An arginine on one of the target's strands made a landmark of this site: in the starting design, light CDR3 gathered around it with hydrogen bonds from both its backbone and a tyrosine. The target was small ribosomal subunit protein eS24 from Thermococcus sibiricus, and the binder was an antibody Fv.

Target sequence: MEIRVIDTKENKLLGRKEIYFEVIHEGEPTPSRADVKGKLVAMLDLNPEATVVQYIRSYFGSHVSEGYAKAYESKERMLYIEPEYVLRREGIIQEQEE

Starting Fv: VH: QITLKESGPTLVKPTQTLTLTCTFSGFSVSSASLSVSWIRQPPGKALEWLALINARDLKHNNPSLKSRLTVTKDTSKNQVVLTMTNMDPVDTATYYCARGPGTLFLAYWGQGTLVTVSS VL: DIQMTQSPSSLSTSVGDRVTITCRASQGIEHLLAWYQQKPGKAPKLLIYEAFVLESGVASRFSGSGSGTDFTFTISSLQPEDVATYFCQQAYDFPYTFGQGTKLEIK

All structures and outcomes here are computed predictions, plausible but untested. Numbering is sequential along each chain, with binder residues marked heavy or light. Each design was made from, and compared with, the best one so far, which I call the reference.

## Design 1: heavy N54S

The predicted affinity of heavy N54S came out behind that of the reference. Both asparagine and serine at this CDR2 position hydrogen-bonded to target E66, so the local contact didn't explain the drop. Heavy CDR1 gained contacts, but light E30, L32 and F52 lost theirs with target R89, Q54 and P83, respectively. The shorter side chain may have changed how the whole Fv sat.

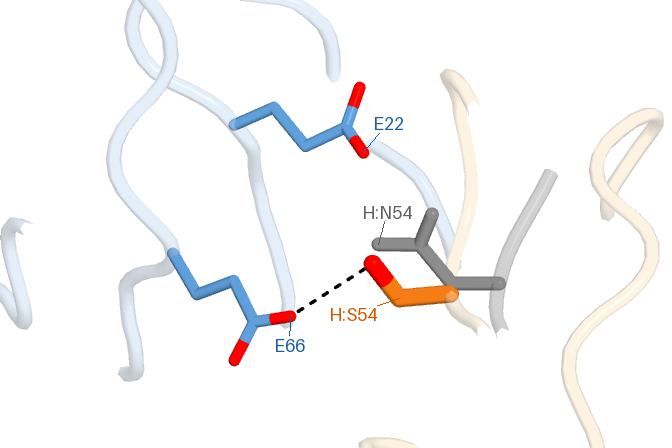
Heavy N54S beside target E22 and E66, with the old side chain in gray, the new one in orange and target residues in blue. These views use one predicted model apiece and draw its polar contacts as dashes; only those that persist from model to model count as bonds in the text.

## Design 2: heavy R56N

According to the prediction, heavy R56N made the binder no better or worse at holding the target. The CDR2 arginine had formed a salt bridge with target E22 while sitting near the positive target R4. Asparagine hydrogen-bonded to R4, made a backbone hydrogen bond with E22 and still lay against target V64. Losing an attraction and a repulsion together plausibly evened out.

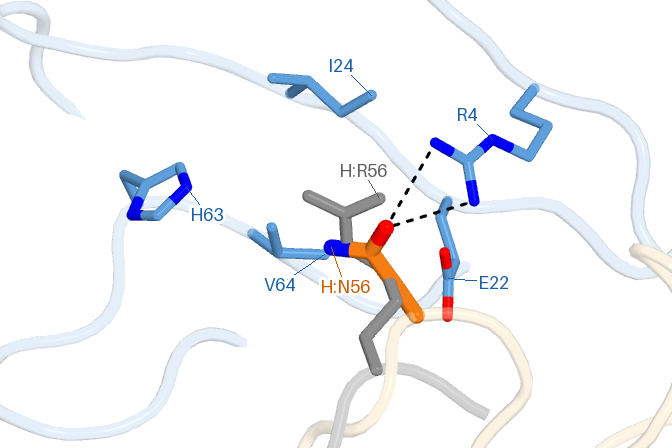
Heavy R56N among target R4, E22, I24, H63 and V64.

## Design 3: heavy L58H

With heavy L58H, predicted binding stayed put. Leucine, also in CDR2, had rested against target E66, whereas histidine leaned on target Y59 and S62 and hydrogen-bonded to the serine. That seemed an even trade, and the leucine stayed.

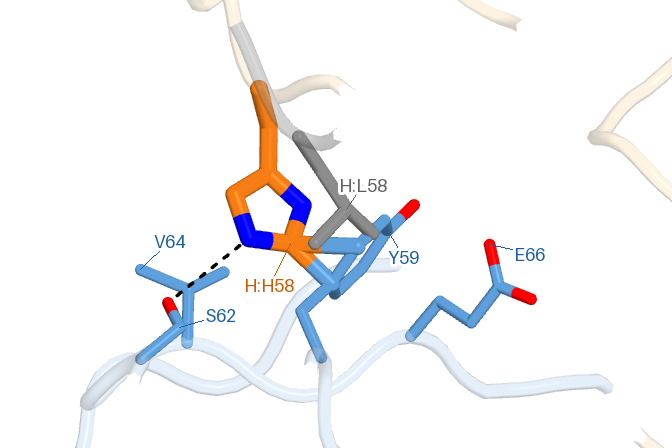
Heavy L58H with target Y59, S62, V64 and E66.

## Design 4: light H31W

Between the reference and light H31W, the better predicted binder was the reference, by a wide margin. Both rings at this CDR1 position lay against target P83 and Y85, but only histidine hydrogen-bonded to Y85. Next door, light E30 lost its hold on target Y85 and R89, and light L32 moved from target Q54 to Y55. The larger indole probably disturbed a closely fitted loop.

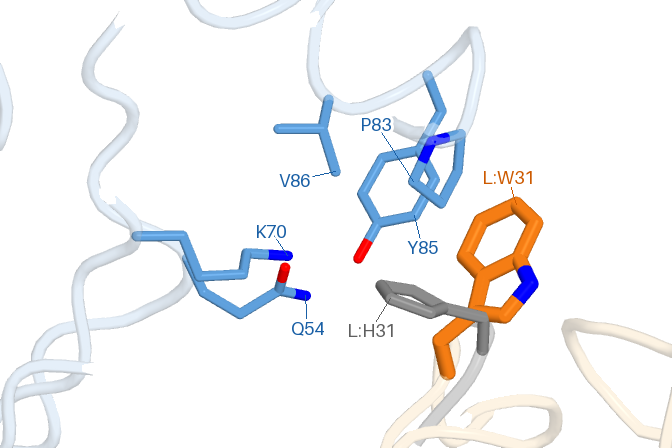
Light H31W with target Q54, K70, P83, Y85 and V86.

## Design 5: heavy L104P

Honestly, heavy L104P looked like a wash in the model. The CDR3 leucine had packed against target Y55, while proline only grazed target R57. Elsewhere, heavy R56 gained a salt bridge to target E66 and escaped the like charge of target R4, which may have compensated. The edit was not kept.

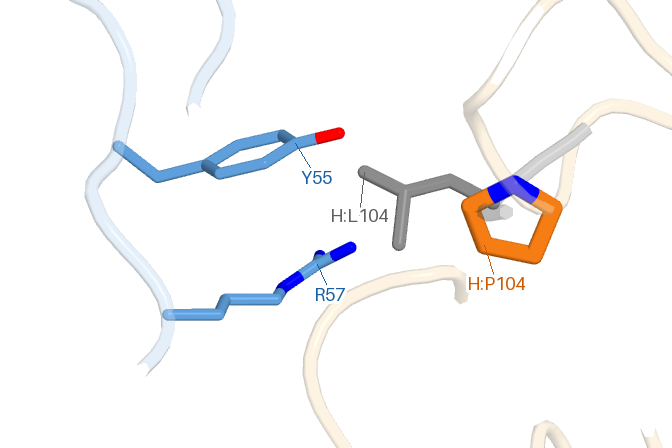
Heavy L104P near target Y55 and R57.

## Design 6: light E50V

Had light E50V gone ahead, the reference would have been by far the better predicted binder. This CDR2 glutamate formed salt bridges with target R16 and K70 and a hydrogen bond with target Y68, despite having target E18 and E82 nearby. With valine, the model could not place the Fv reliably. A small hydrophobe presumably left those basic residues without the partner they needed.

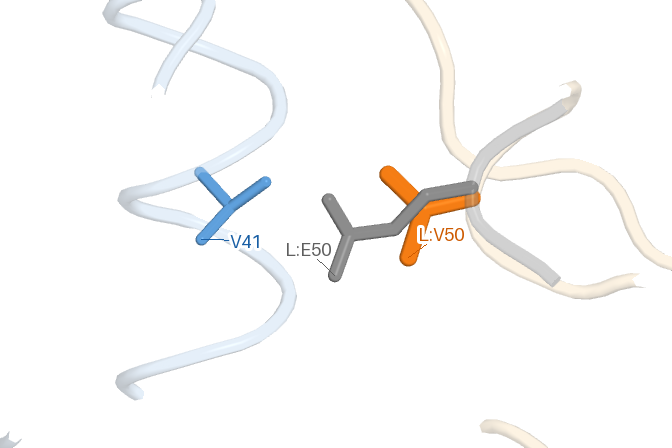
Light E50V with target V41, the old binder laid onto the new pose.

## Design 7: heavy S33A and S35R

Set against the reference, heavy S33A with S35R came out ahead in predicted affinity. At heavy position 33, alanine lay against target I6 just as serine had. Heavy S35 had made no lasting contact, but arginine was long enough to form salt bridges with target E22 and E66. A positive charge suits that acidic pair and was the likelier contributor, though neither CDR1 edit was tried alone. Both went into the new reference.

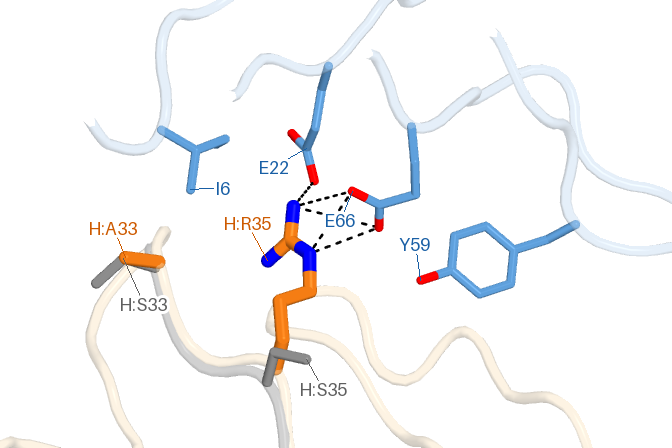
Heavy S33A and S35R with target I6, E22, Y59 and E66.

## Design 8: heavy T103G

The prediction had heavy T103G making the binder slightly better at holding the target. The CDR3 threonine had been resting on target E66, and glycine made no consistent contact. Light E30 gained a hydrogen bond to target Q54 and heavy A33 met target D7, while heavy CDR2 lost contacts with target Y59 and S62. Removing the side chain may have eased crowding where heavy R35 now met E66. The edit was carried forward.

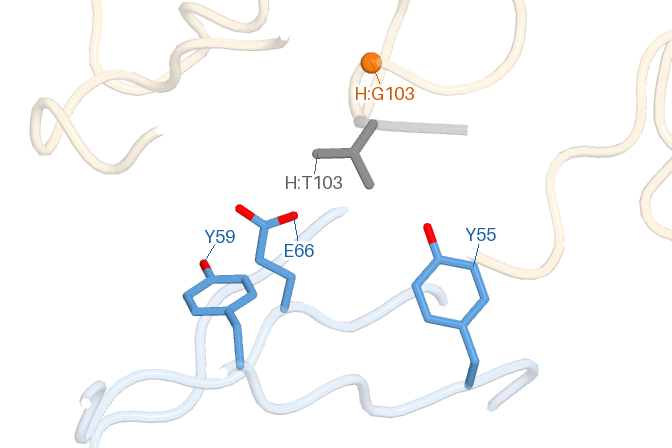
Heavy T103G near target Y55, Y59 and E66.

## Design 9: light A91V

With light A91V, modelled binding went up. This CDR3 residue hydrogen-bonded to target R57 through its backbone both before and after. The gains lay elsewhere: light F94 settled against target Y59, and light E50 against target K70. Valine's extra bulk may have braced the surrounding loops, though its own contacts didn't show that. This design became the reference.

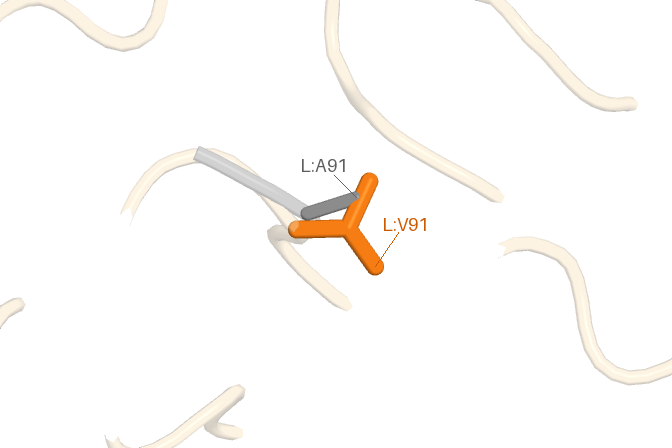
Light A91V, with no target residue close enough to be drawn.

## Design 10: light F52W

Of the reference and light F52W, the better binder in the model was probably the reference. The CDR2 phenylalanine covered target I81 and P83. Tryptophan kept I81 but exchanged P83 for target L14, and light H31 gained a hydrogen bond to target K70. If the loss was real, the smaller ring may simply have fitted this hydrophobic patch more neatly.

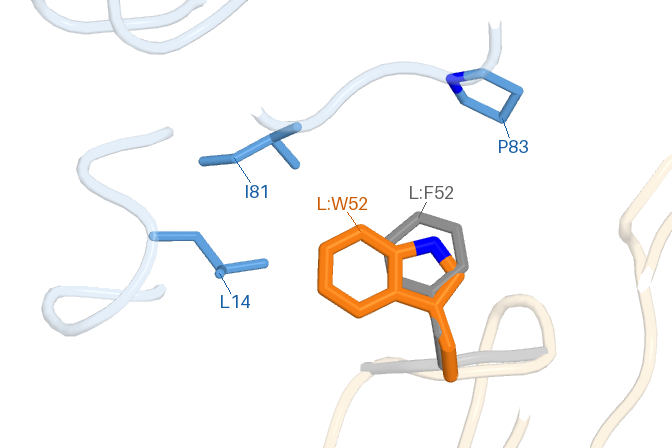
Light F52W with target L14, I81 and P83.

## Design 11: heavy G102M

Frankly, heavy G102M looked like a step backward in the prediction. The CDR3 glycine had only brushed target Y20 and E66, while methionine packed against both, plus target I6 and F21. The added contact didn't account for the result. Possibly the loop needed glycine's backbone freedom, or a greasy side chain was unwelcome beside the charged E66.

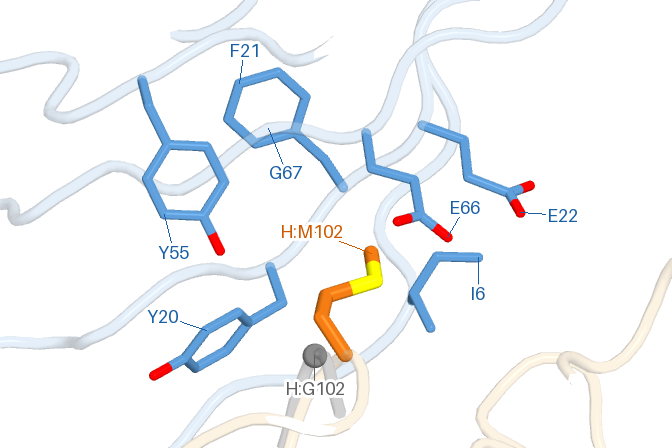
Heavy G102M among target I6, Y20, F21, E22, Y55 and E66.

## Design 12: light E55Q

Adopting light E55Q would have matched the reference in predicted binding. The CDR2 glutamate's salt bridge to target K9 became a hydrogen bond from glutamine. A neutral polar partner apparently served that lysine about as well, and the reference was unchanged.

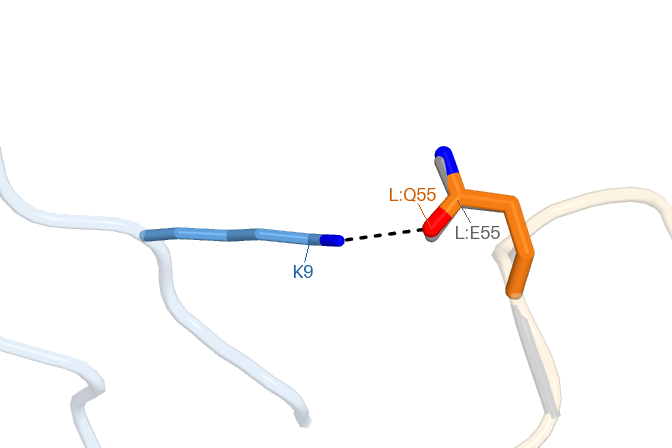
Light E55Q beside target K9.

## Design 13: heavy A32S

The computed affinity of heavy A32S came out even with the reference. Alanine in this CDR1 spot only skimmed target R4 and I6, and serine only skimmed I6. With so little contact, an added hydroxyl likely had little to influence. Alanine was retained.

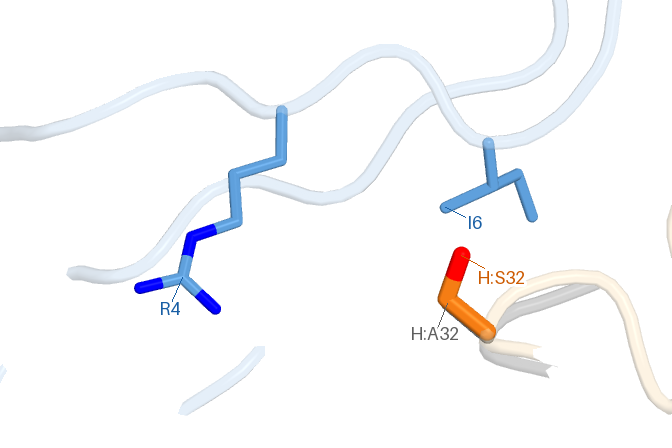
Heavy A32S near target R4 and I6.

## Design 14: light E30M

According to the model, light E30M made the binder worse at holding the target. Methionine preserved the CDR1 glutamate's packing against target Y85 but gave up its salt bridge to target R89 and hydrogen bond to target Q54. Light L32 also came away from Q54. The carboxylate, it seemed, supplied something that packing alone could not.

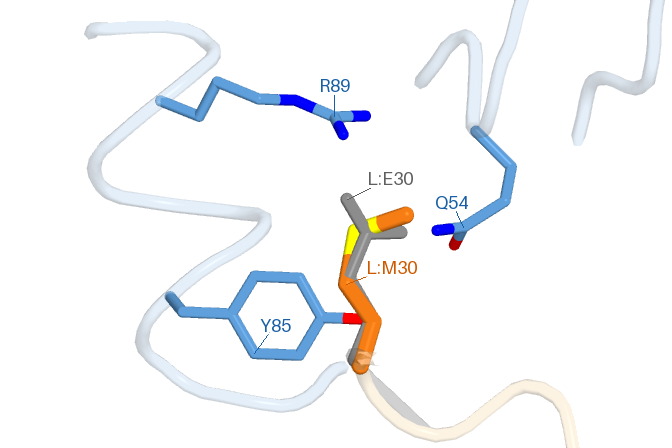
Light E30M with target Q54, Y85 and R89.

## Design 15: light L32T and F52M

With light L32T and F52M together, predicted binding fell sharply. Leucine had lain against target Q54, whereas the shorter threonine made only glancing contact with target R57. Methionine kept the phenylalanine's contact with target P83 but not with I81, and light E30 lost its hydrogen bond to Q54. Packing thinned at both edited positions, so this design couldn't apportion the blame.

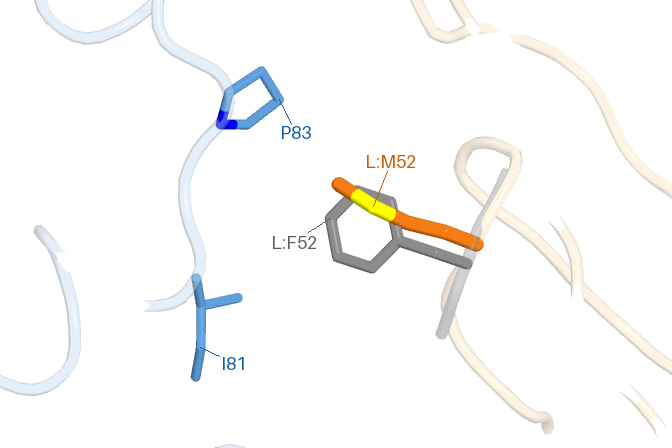
Light F52M beside target I81 and P83.

## Design 16: light V91E and Y92D

Between the reference and light V91E with Y92D, the stronger predicted binder was the reference. Both positions kept their backbone hydrogen bonds to target R57, but neither acid formed a salt bridge with it. Heavy L104 came off target Y55, and light F94 off target Y59. Carboxylates are costly to strip of water without a partner, which may explain the drop, though the edits weren't tried separately.

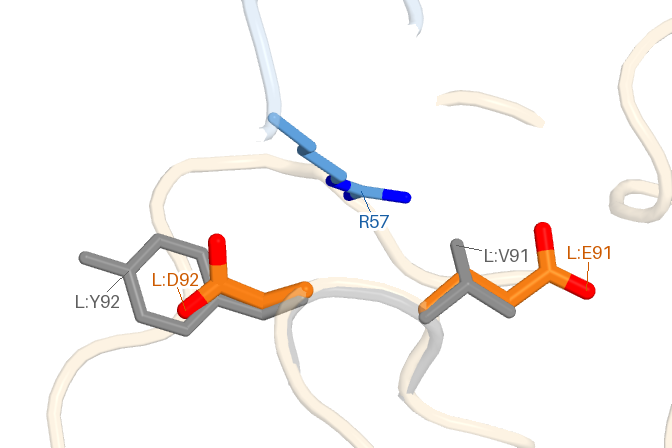
Light V91E and Y92D beside target R57.

## Design 17: light E50Y and V91Y

Honestly, light E50Y with V91Y looked like a large step backward in the model. No trustworthy bound arrangement emerged, so there were no new contacts to read. Tyrosine could not replace the glutamate's salt bridges to target R16 and K70, which echoed light E50V, but a bulky ring at light position 91 could also have contributed.

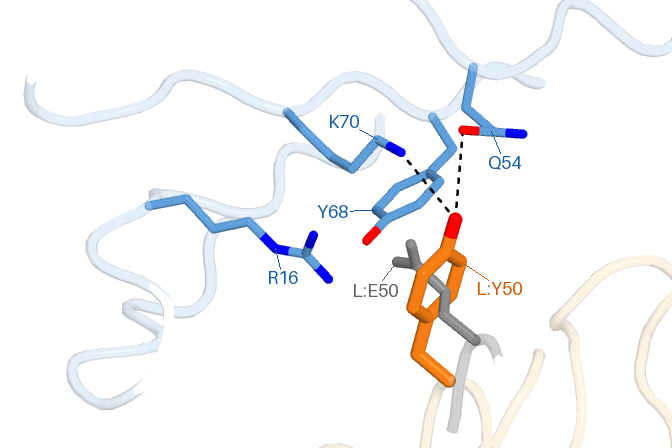
Light E50Y with target R16, Q54, Y68 and K70.

## Design 18: light L32V

Going ahead with light L32V would have left the reference much the better predicted binder. Valine hardly reached target Q54, where leucine had packed, and light Y92 and Y96 lost their hydrogen bonds to target R57. Valine and threonine are both short and beta-branched, so leucine's reach may have supported this whole corner. The same problem could have affected Design 15.

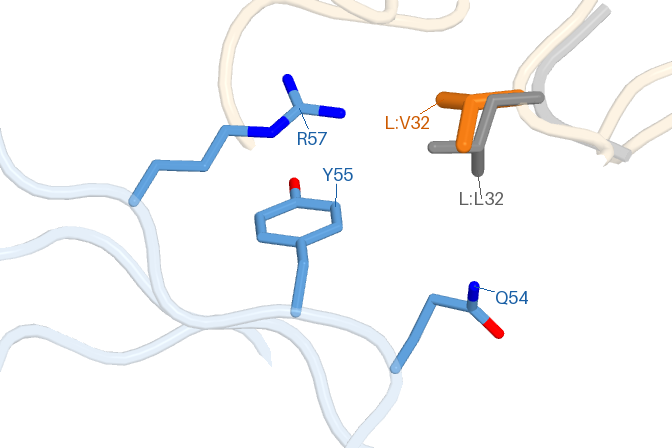
Light L32V with target Q54, Y55 and R57.

## The overall pick and its interface

The best of the series was Design 9, carrying heavy S33A, S35R and T103G plus light A91V. It was predicted to bind far better than the start, with a confidently modelled interface.

Final Fv: VH: QITLKESGPTLVKPTQTLTLTCTFSGFSVSSAALRVSWIRQPPGKALEWLALINARDLKHNNPSLKSRLTVTKDTSKNQVVLTMTNMDPVDTATYYCARGPGGLFLAYWGQGTLVTVSS VL: DIQMTQSPSSLSTSVGDRVTITCRASQGIEHLLAWYQQKPGKAPKLLIYEAFVLESGVASRFSGSGSGTDFTFTISSLQPEDVATYFCQQVYDFPYTFGQGTKLEIK

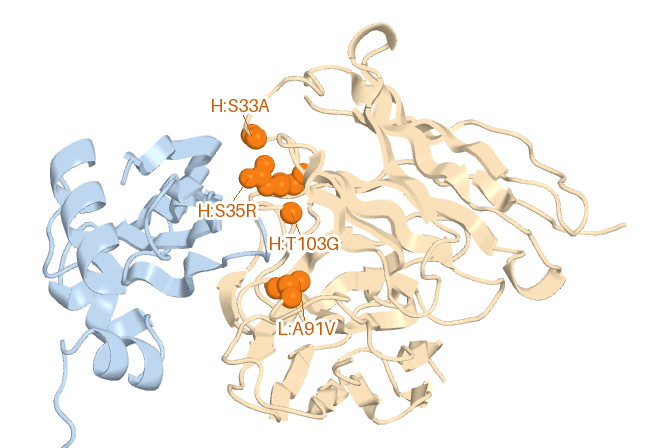
The whole final complex, with the target in pale blue, the binder in pale orange and side chains that differ from the start as orange spheres.

On the light chain, the predictions favored glutamate at position 50 for target R16, K70 and Y68, and another at position 30 for target R89 and Q54. They preferred a compact, hydrogen-bonding histidine at light 31 against target Y85, leucine at light 32 against target Q54, and probably phenylalanine at light 52 over target I81 and P83. Target R57 was held by light Y96 and the backbone of light 91 and 92, with valine the best residue tried at 91.

On the heavy chain, they favored arginine at position 35 facing target E22 and E66, tried only alongside alanine at heavy 33. They also preferred asparagine at heavy 54, glycine at heavy 102 and, slightly, glycine at heavy 103. Heavy 32, 56, 58 and 104 and light 55 each tolerated the one substitution tried.

The changes to avoid, going by these predictions, were removing the acids at light 30 or 50, putting a short branched residue at light 32, adding bulk at light 31 or heavy 102, and placing acids together at light 91 and 92 merely because a target arginine lay nearby.